An arginine near the N-terminus, its charged side chain reaching from a β-strand toward the antibody heavy chain, is the landmark of this binding site. The target is a bacterial DUF4160 domain-containing protein, possibly just one domain of it, and the binder is an antibody Fv.

Target sequence: MPTLRIDGYKFRFYSSDQLEPQHVHVLRDKNVAKIWLRPVSVQYNRGYRSEELNAILRLTRENQAVLLEAWYGYFSK

Starting design: VH: EVQLVESGGGVVQPGGSLRLSCVASGFTFSSSAMNWVRQAPGKGLEWVAFVGPDGSLKYYAESVRGRFTISRDDSKNTVFLQMDSLRPEDTAIYYCAKEDGDEYAGFSSEVLDHWGQGTLVTVSS VL: QSALTQPASVSGSPGQSITISCTGTTSEVRSLDYVSWYQQHPGKAPKAIIFDVSNRPSGISNRFSGSKFGNTASLTISGLQAEDEADYYCAADSKSDLYLFGGGTKVTVL

Folding the sequences together gives this model.
Amino acid sequence: MPTLRIDGYKFRFYSSDQLEPQHVHVLRDKNVAKIWLRPVSVQYNRGYRSEELNAILRLTRENQAVLLEAWYGYFSK
Amino acid sequence: EVQLVESGGGVVQPGGSLRLSCVASGFTFSSSAMNWVRQAPGKGLEWVAFVGPDGSLKYYAESVRGRFTISRDDSKNTVFLQMDSLRPEDTAIYYCAKEDGDEYAGFSSEVLDHWGQGTLVTVSS
Amino acid sequence: QSALTQPASVSGSPGQSITISCTGTTSEVRSLDYVSWYQQHPGKAPKAIIFDVSNRPSGISNRFSGSKFGNTASLTISGLQAEDEADYYCAADSKSDLYLFGGGTKVTVL
Repeated sequence: MPTLRIDGYKFRFYSSDQLEPQHVHVLRDKNVAKIWLRPVSVQYNRGYRSEELNAILRLTRENQAVLLEAWYGYFSK
Repeated sequence: EVQLVESGGGVVQPGGSLRLSCVASGFTFSSSAMNWVRQAPGKGLEWVAFVGPDGSLKYYAESVRGRFTISRDDSKNTVFLQMDSLRPEDTAIYYCAKEDGDEYAGFSSEVLDHWGQGTLVTVSS
Repeated sequence: QSALTQPASVSGSPGQSITISCTGTTSEVRSLDYVSWYQQHPGKAPKAIIFDVSNRPSGISNRFSGSKFGNTASLTISGLQAEDEADYYCAADSKSDLYLFGGGTKVTVL
């Protein structure tokens, strides 16, 4: 299962997410955000402050293509 | 064939220092995250430290934070664990382990798919 | 004591199926969706046998299977054989550590 680690964040997928639109979970310490990939937007935030969440959205947009490729690679097996 | 070979273990007194090395071969080292995991005699596994592929992202277990430093030298295919201020509870076999990952996309699987044979560290007066 | 709880031992006869549980506390365990299982024979390094709850690495027998329900992950060994006698550890990430190992289960083949 692929994980991308950038700036202390883990960008992850869960196997139970197969039937949902493309998204990624962004983890750091006790904080979790669920970020849609098409288009990039927040679905769920637990614990991130607004400025940090904006940084997460920027990182997600910058890595959107590789995250989508990983989603399709993981779930099309 | 993936191989990981640890060295640098030994006997040291409390408060002392040791530096462990793990030489890797059989895979693209610069694209893999590396971990140290320890096992005290007769006890279970305990994760110790992580270093990402580019060497800048590092994590430590709370039990070793501030005392241990993980690093890597990709020109030598080697990961290191510098252990300072050693305590008797640090006595363990120290294993080097690699994550299974997509080495070309910067992604990593979080499974520790290959392990070395371990090197014994004994902290005793 | 680990926040991932495993039984200290499990035993079975050759040919039987056994199941090892791994239960996480909600205060420390982030998710069991990334749970992995490791087999360790005496004097040897651990070996990964299950990852992402139910996936087997290449070369691992289909006698090993994994599942989860709620805060409990399970490893099942079917067709138990003498070489399955080993220690088994579950692992997941915690809220404070990158990897958290269970306390281990000694499997005895009777």

HC and LC mark the binder's heavy and light chains, each numbered sequentially. All structures and outcomes here come from computational predictions assessed at the interface, and none is measured. Each mutant is built on and compared with the working design, the best so far.

At the start, the target's R5 lies against HC F50 and L57 and pairs with HC E99. Its K10 and R12 pair with HC E110 and LC D93, while HC F107 rests between the target's N-terminal residues and a helix.

LC R30, in CDR-L1, lies against target L27 and hydrogen-bonds to the D29 backbone. What does LC R30S do?

Prediction: Affinity is essentially unchanged, and the working design keeps R30. Serine makes no lasting contact, but LC D97 gains a salt bridge with target K10, which may offset the loss.

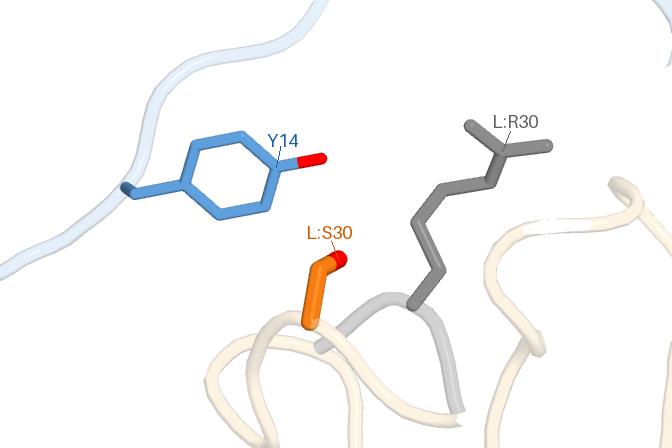
LC R30S near target Y14, with the old binder overlaid on the new pose; in the close-ups the old side chain is gray, the new one orange and the target blue. Throughout, dashed lines are the polar contacts of just the one model drawn; the discussion ignores those that don't recur across predictions.

HC G106, in CDR-H3, only grazes target T3 and L4. How does HC G106I compare?

Prediction: Affinity holds about level, so glycine stays. Isoleucine settles against target L4, but this extra hydrophobic contact brings no clear benefit.

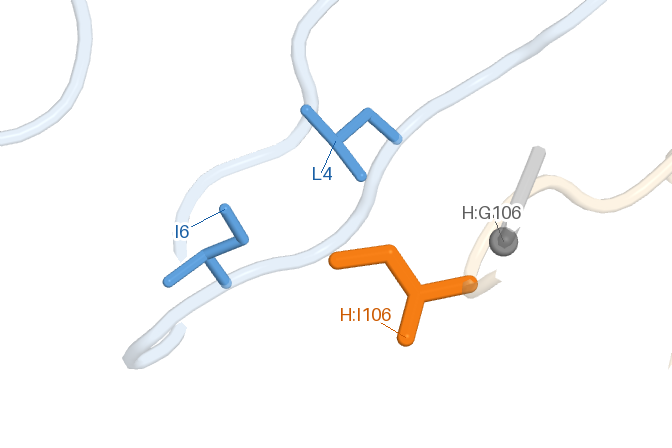
HC G106I with target L4 and I6.

HC A33, in CDR-H1, brushes target R5, and LC N55, in CDR-L2, has no regular partner. What follows from HC A33D with LC N55K?

Prediction: Affinity rises, and both mutations enter the working design. HC D33 forms a salt bridge with R5, while LC K55 just reaches target M1. HC D102 and Y104 also come to rest on target P2, with Y104 touching A70 too. The new charge pair is the likeliest cause, though neither mutation is tested alone.

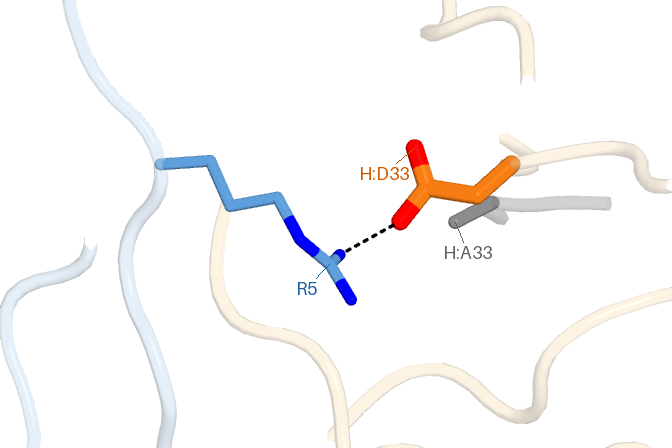
HC A33D with target R5.

HC L57, in CDR-H2, lies against target R5. HC F107, in CDR-H3, covers target P2, T3, L4, V66, L67 and A70. What is the effect of HC L57E with HC F107T?

Prediction: Affinity falls sharply, and the pair is dropped. The complex cannot be placed reliably, so there are no new contacts to interpret. Leaving a mostly hydrophobic patch uncovered is a plausible cost, but the two mutations cannot be separated here.

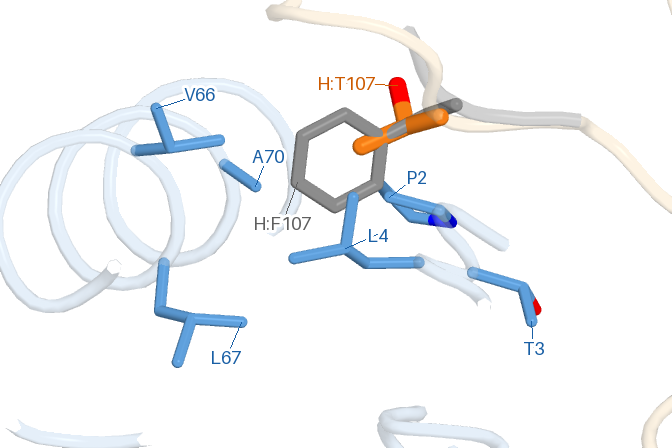
HC F107T with target P2, T3, L4, V66, L67 and A70.

LC S31, in CDR-L1, sits against target Y14. Which way does LC S31D move the design?

Prediction: Affinity rises, and D31 is kept. The aspartate stays against Y14, hydrogen-bonds to it and forms a salt bridge with target R12. A carboxylate suits both neighbours, which probably outweighs LC D33 losing its contacts with target M1 and S15.

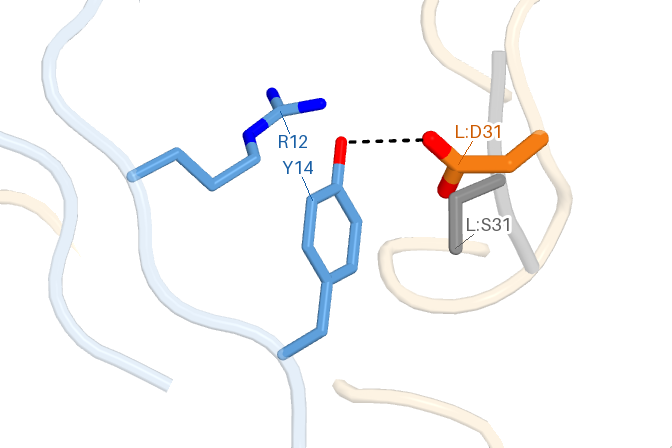
LC S31D with target R12 and Y14.

HC L57 still rests on target R5, and HC S109, in CDR-H3, skims target M1. How does HC L57E fare alongside HC S109N?

Prediction: The pair raises affinity and joins the working design. E57 lies against target I6 and hydrogen-bonds to the backbone of D7 and G8, despite the nearby negative charge of D7. N109 still only skims M1. HC E110 gains contact with target K10, and LC Y34 loses a hydrogen bond to the P2 backbone. E57's grip on the loop may explain the gain, although N109 could contribute. Glutamate at 57 is evidently tolerated in this setting.

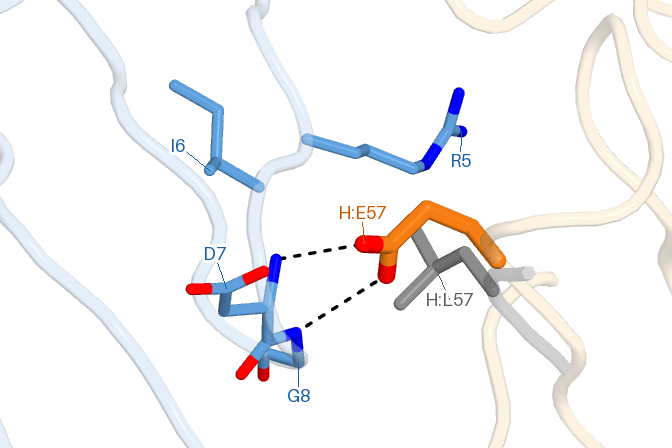
HC L57E with target R5, I6, D7 and G8.

HC Y59, in CDR-H2, leans on target G8, and HC E99, in CDR-H3, forms a salt bridge with R5. What happens with HC Y59K and HC E99D?

Prediction: Affinity falls, so neither is retained. K59 makes only glancing contact with target D29, and D99 no longer holds R5. HC E57 also loses its bond to the D7 backbone, while LC D97 picks up target R28 and D29. Aspartate is probably too short to reach R5, but losing the tyrosine ring may matter as well.

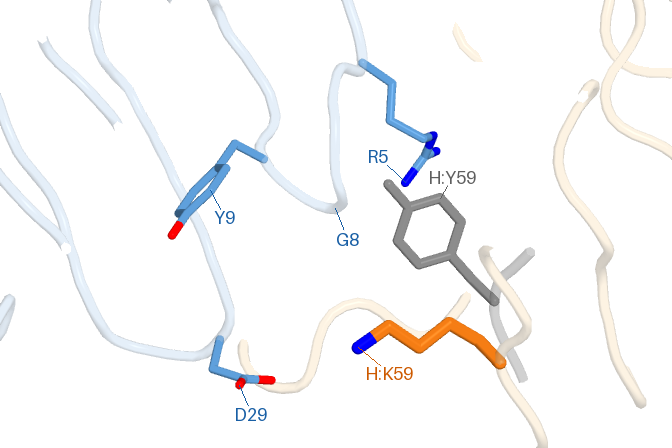
HC Y59K with target R5, G8, Y9 and D29.

LC Y34, in CDR-L1, nestles among target M1, R12 and Y14, hydrogen-bonding to T3 and the F13 backbone. What comes of LC Y34R?

Prediction: Affinity falls, and tyrosine stays. Arginine bonds to the backbone of target M1, P2 and F13, but puts a positive charge beside R12. LC D31 loses its salt bridge with R12 and its packing against Y14. Repulsion and the disturbed charge pair likely cost more than the backbone bonds return.

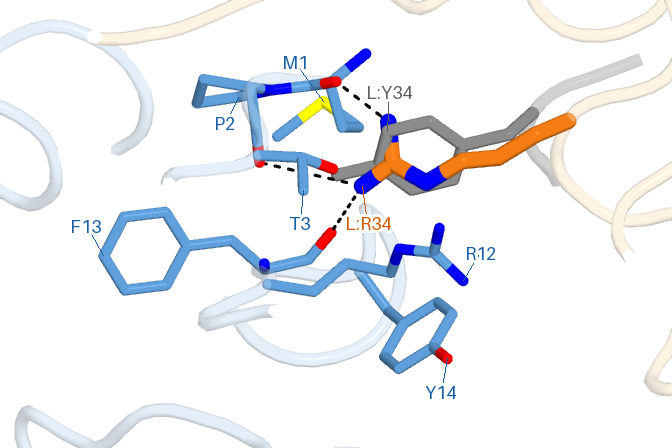
LC Y34R with target M1, P2, T3, R12, F13 and Y14.

In CDR-L3, LC K95 lies along target D29 and K30, while LC L98 has slight contact with R5 and K10. What do LC K95Y and LC L98P do together?

Prediction: Affinity rises, and both are carried forward. Y95 touches the same residues as the lysine, P98 grazes R5, and LC Y34 loses its hydrogen bond to target T3. These contacts do not explain the gain. Removing a positive charge near K30, or stiffening the loop with proline, might help.

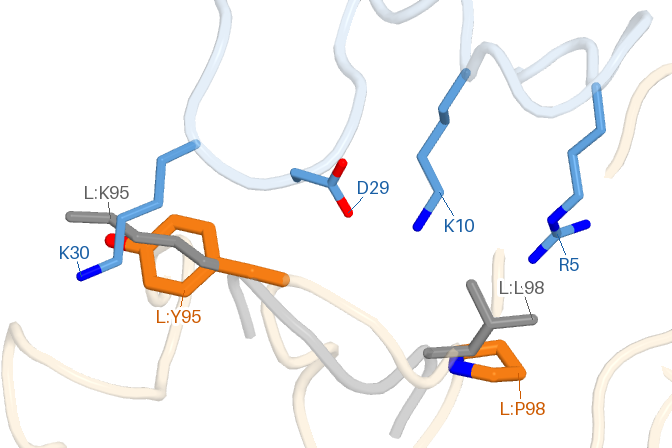
LC K95Y and L98P with target R5, K10, D29 and K30.

HC G52, in CDR-H2, makes no lasting target contact, and HC A105, in CDR-H3, brushes target L4. How do HC G52K and HC A105L perform?

Prediction: Affinity falls steeply, leaving the working design as it is. K52 lies against target R5 and bonds to its backbone, while L105 meets V66, E69 and A70 on the helix. HC E110 loses its packing against target K10. The added contacts may come at the price of crowding and a positive charge next to R5.

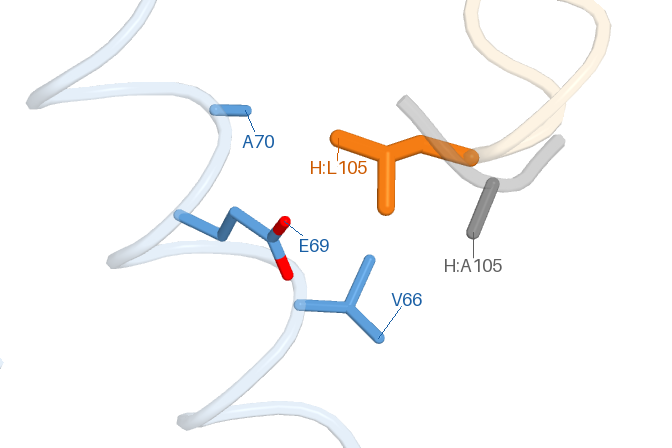
HC A105L with target V66, E69 and A70.

With HC G52 again starting clear of the target, what does HC G52K do by itself?

Prediction: Affinity falls, though less than with the pair, and glycine is kept. Lysine again bonds to the target's R5 backbone, and HC E110 again loses its packing against K10. A long, positive side chain probably fits poorly beside an arginine held by acidic partners.

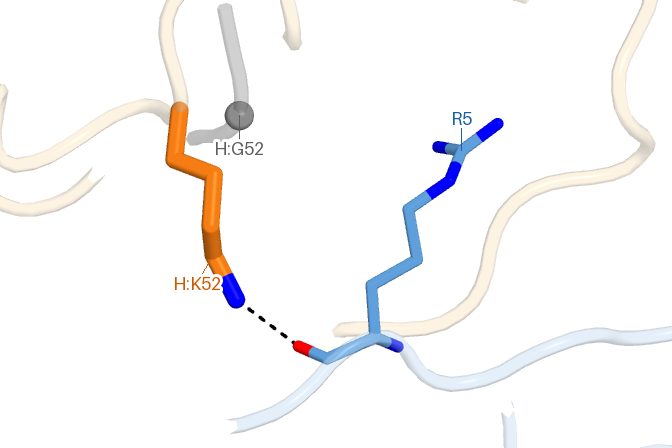
HC G52K with target R5.

HC A105 lightly touches target L4, and LC V53, in CDR-L2, has no steady partner on the target. What about HC A105L with LC V53A?

Prediction: This mutant lowers affinity and is set aside. L105 reaches target V66 and E69, A53 stays out of contact, and HC E110 loses its packing against K10. Leucine may crowd the helix next to HC F107, although an indirect effect of A53 cannot be excluded.

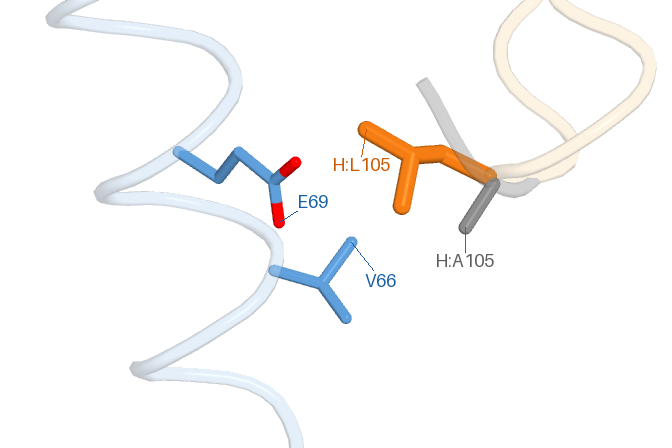
HC A105L with target V66 and E69.

HC A105 grazes target L4, while HC F107 spans P2, T3, L4, V66, L67 and A70. What results from HC A105L with HC F107T?

Prediction: Affinity stays about the same, and the working design stands. T107 touches only target P2 and T3, while L105 covers V66, E69 and A70. Leucine appears to take over part of the ring's job on the helix. One large hydrophobic side chain here may be enough, which would fit the poorer results when L105 and F107 are both present.

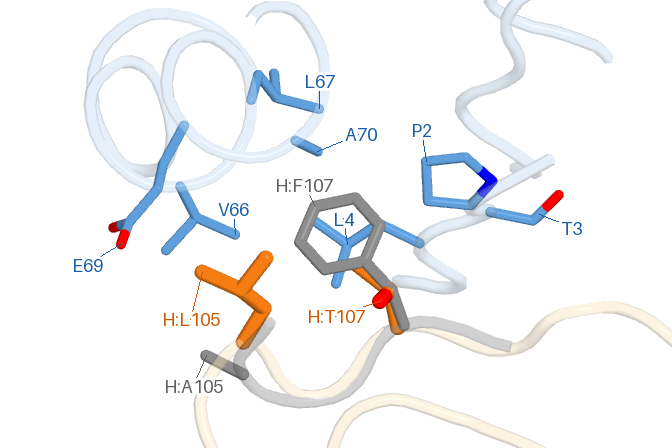
HC F107T and A105L with target P2, T3, L4, V66, L67, E69 and A70.

Neither HC G52 nor LC V53 regularly touches the target. How does HC G52K behave with LC V53A?

Prediction: Affinity falls, and both are discarded. K52 bonds to the target's R5 backbone, A53 makes no lasting contact, and HC E110 again loses its packing against K10. New contacts from HC Y59 to target G8 and from LC S27 to K30 do not make up the difference. The result resembles G52K alone, suggesting that lysine is the main liability.

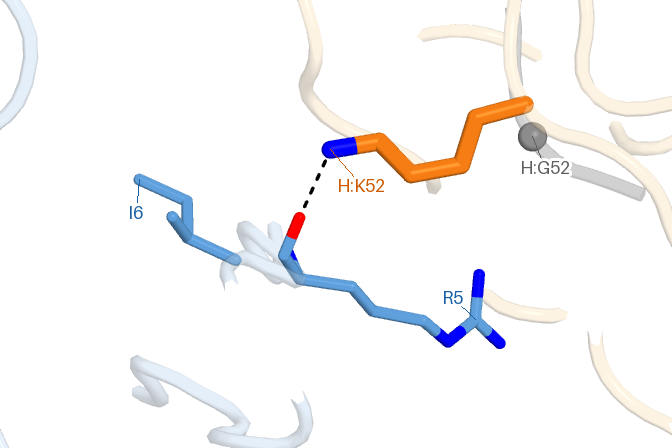
HC G52K with target R5 and I6.

HC S108, in CDR-H3, forms a backbone-to-backbone hydrogen bond with target T3. What does HC S108Y do?

Prediction: Affinity falls by a large margin, and serine remains. Tyrosine keeps the backbone bond, lies across target T3, L4 and R5, and hydrogen-bonds to R5. However, HC E110 loses its salt bridge with R5. The ring probably intrudes on the acidic cluster, trading a charge pair for less useful contacts.

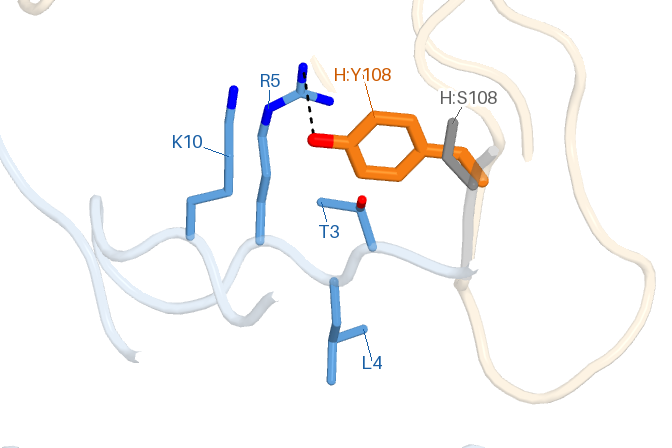
HC S108Y with target T3, L4, R5 and K10.

The best design overall carries HC A33D, L57E and S109N with LC S31D, N55K, K95Y and L98P. Its predicted affinity is far above that of the starting design, and its interface is modelled with confidence.

Final design: VH: EVQLVESGGGVVQPGGSLRLSCVASGFTFSSSDMNWVRQAPGKGLEWVAFVGPDGSEKYYAESVRGRFTISRDDSKNTVFLQMDSLRPEDTAIYYCAKEDGDEYAGFSNEVLDHWGQGTLVTVSS VL: QSALTQPASVSGSPGQSITISCTGTTSEVRDLDYVSWYQQHPGKAPKAIIFDVSKRPSGISNRFSGSKFGNTASLTISGLQAEDEADYYCAADSYSDPYLFGGGTKVTVL

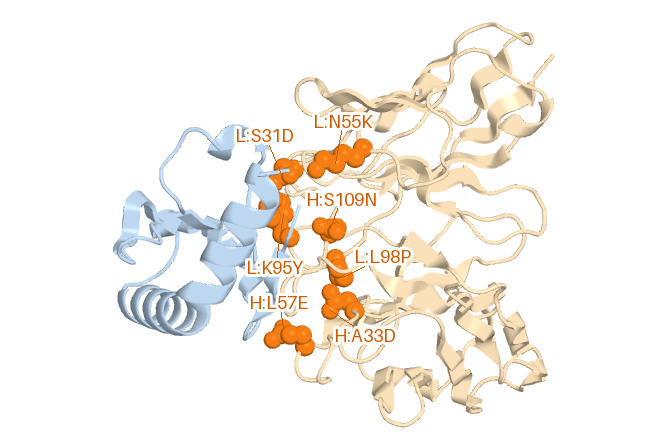
The whole final complex, with the target pale blue, the binder pale orange and the side chains that differ from the start as orange spheres.

For this target, the predictions favor acidic side chains around its basic strand residues. HC D33, E99 and E110 surround target R5, with HC F50 packed against it. HC E110 and LC D93 pair with K10 and R12, and LC D31 links R12 and Y14.

They also favor a large hydrophobic side chain against the target helix at V66 and A70, supplied by HC F107, and tyrosine at LC 34 among M1, R12 and Y14. A small residue at HC 108 bonds to the T3 backbone while leaving room around R5. At the edges, HC E57 on the D7–G8 loop and LC Y95 on D29 and K30 belong to favored pairs of mutations.

The predictions argue against positive charge at HC 52 or LC 34 and a bulky ring at HC 108. More tentatively, they disfavor shortening HC E99 or adding leucine at HC 105 while F107 is present. Extra contacts tend to disappoint when they disturb the acidic partners of R5, K10 and R12.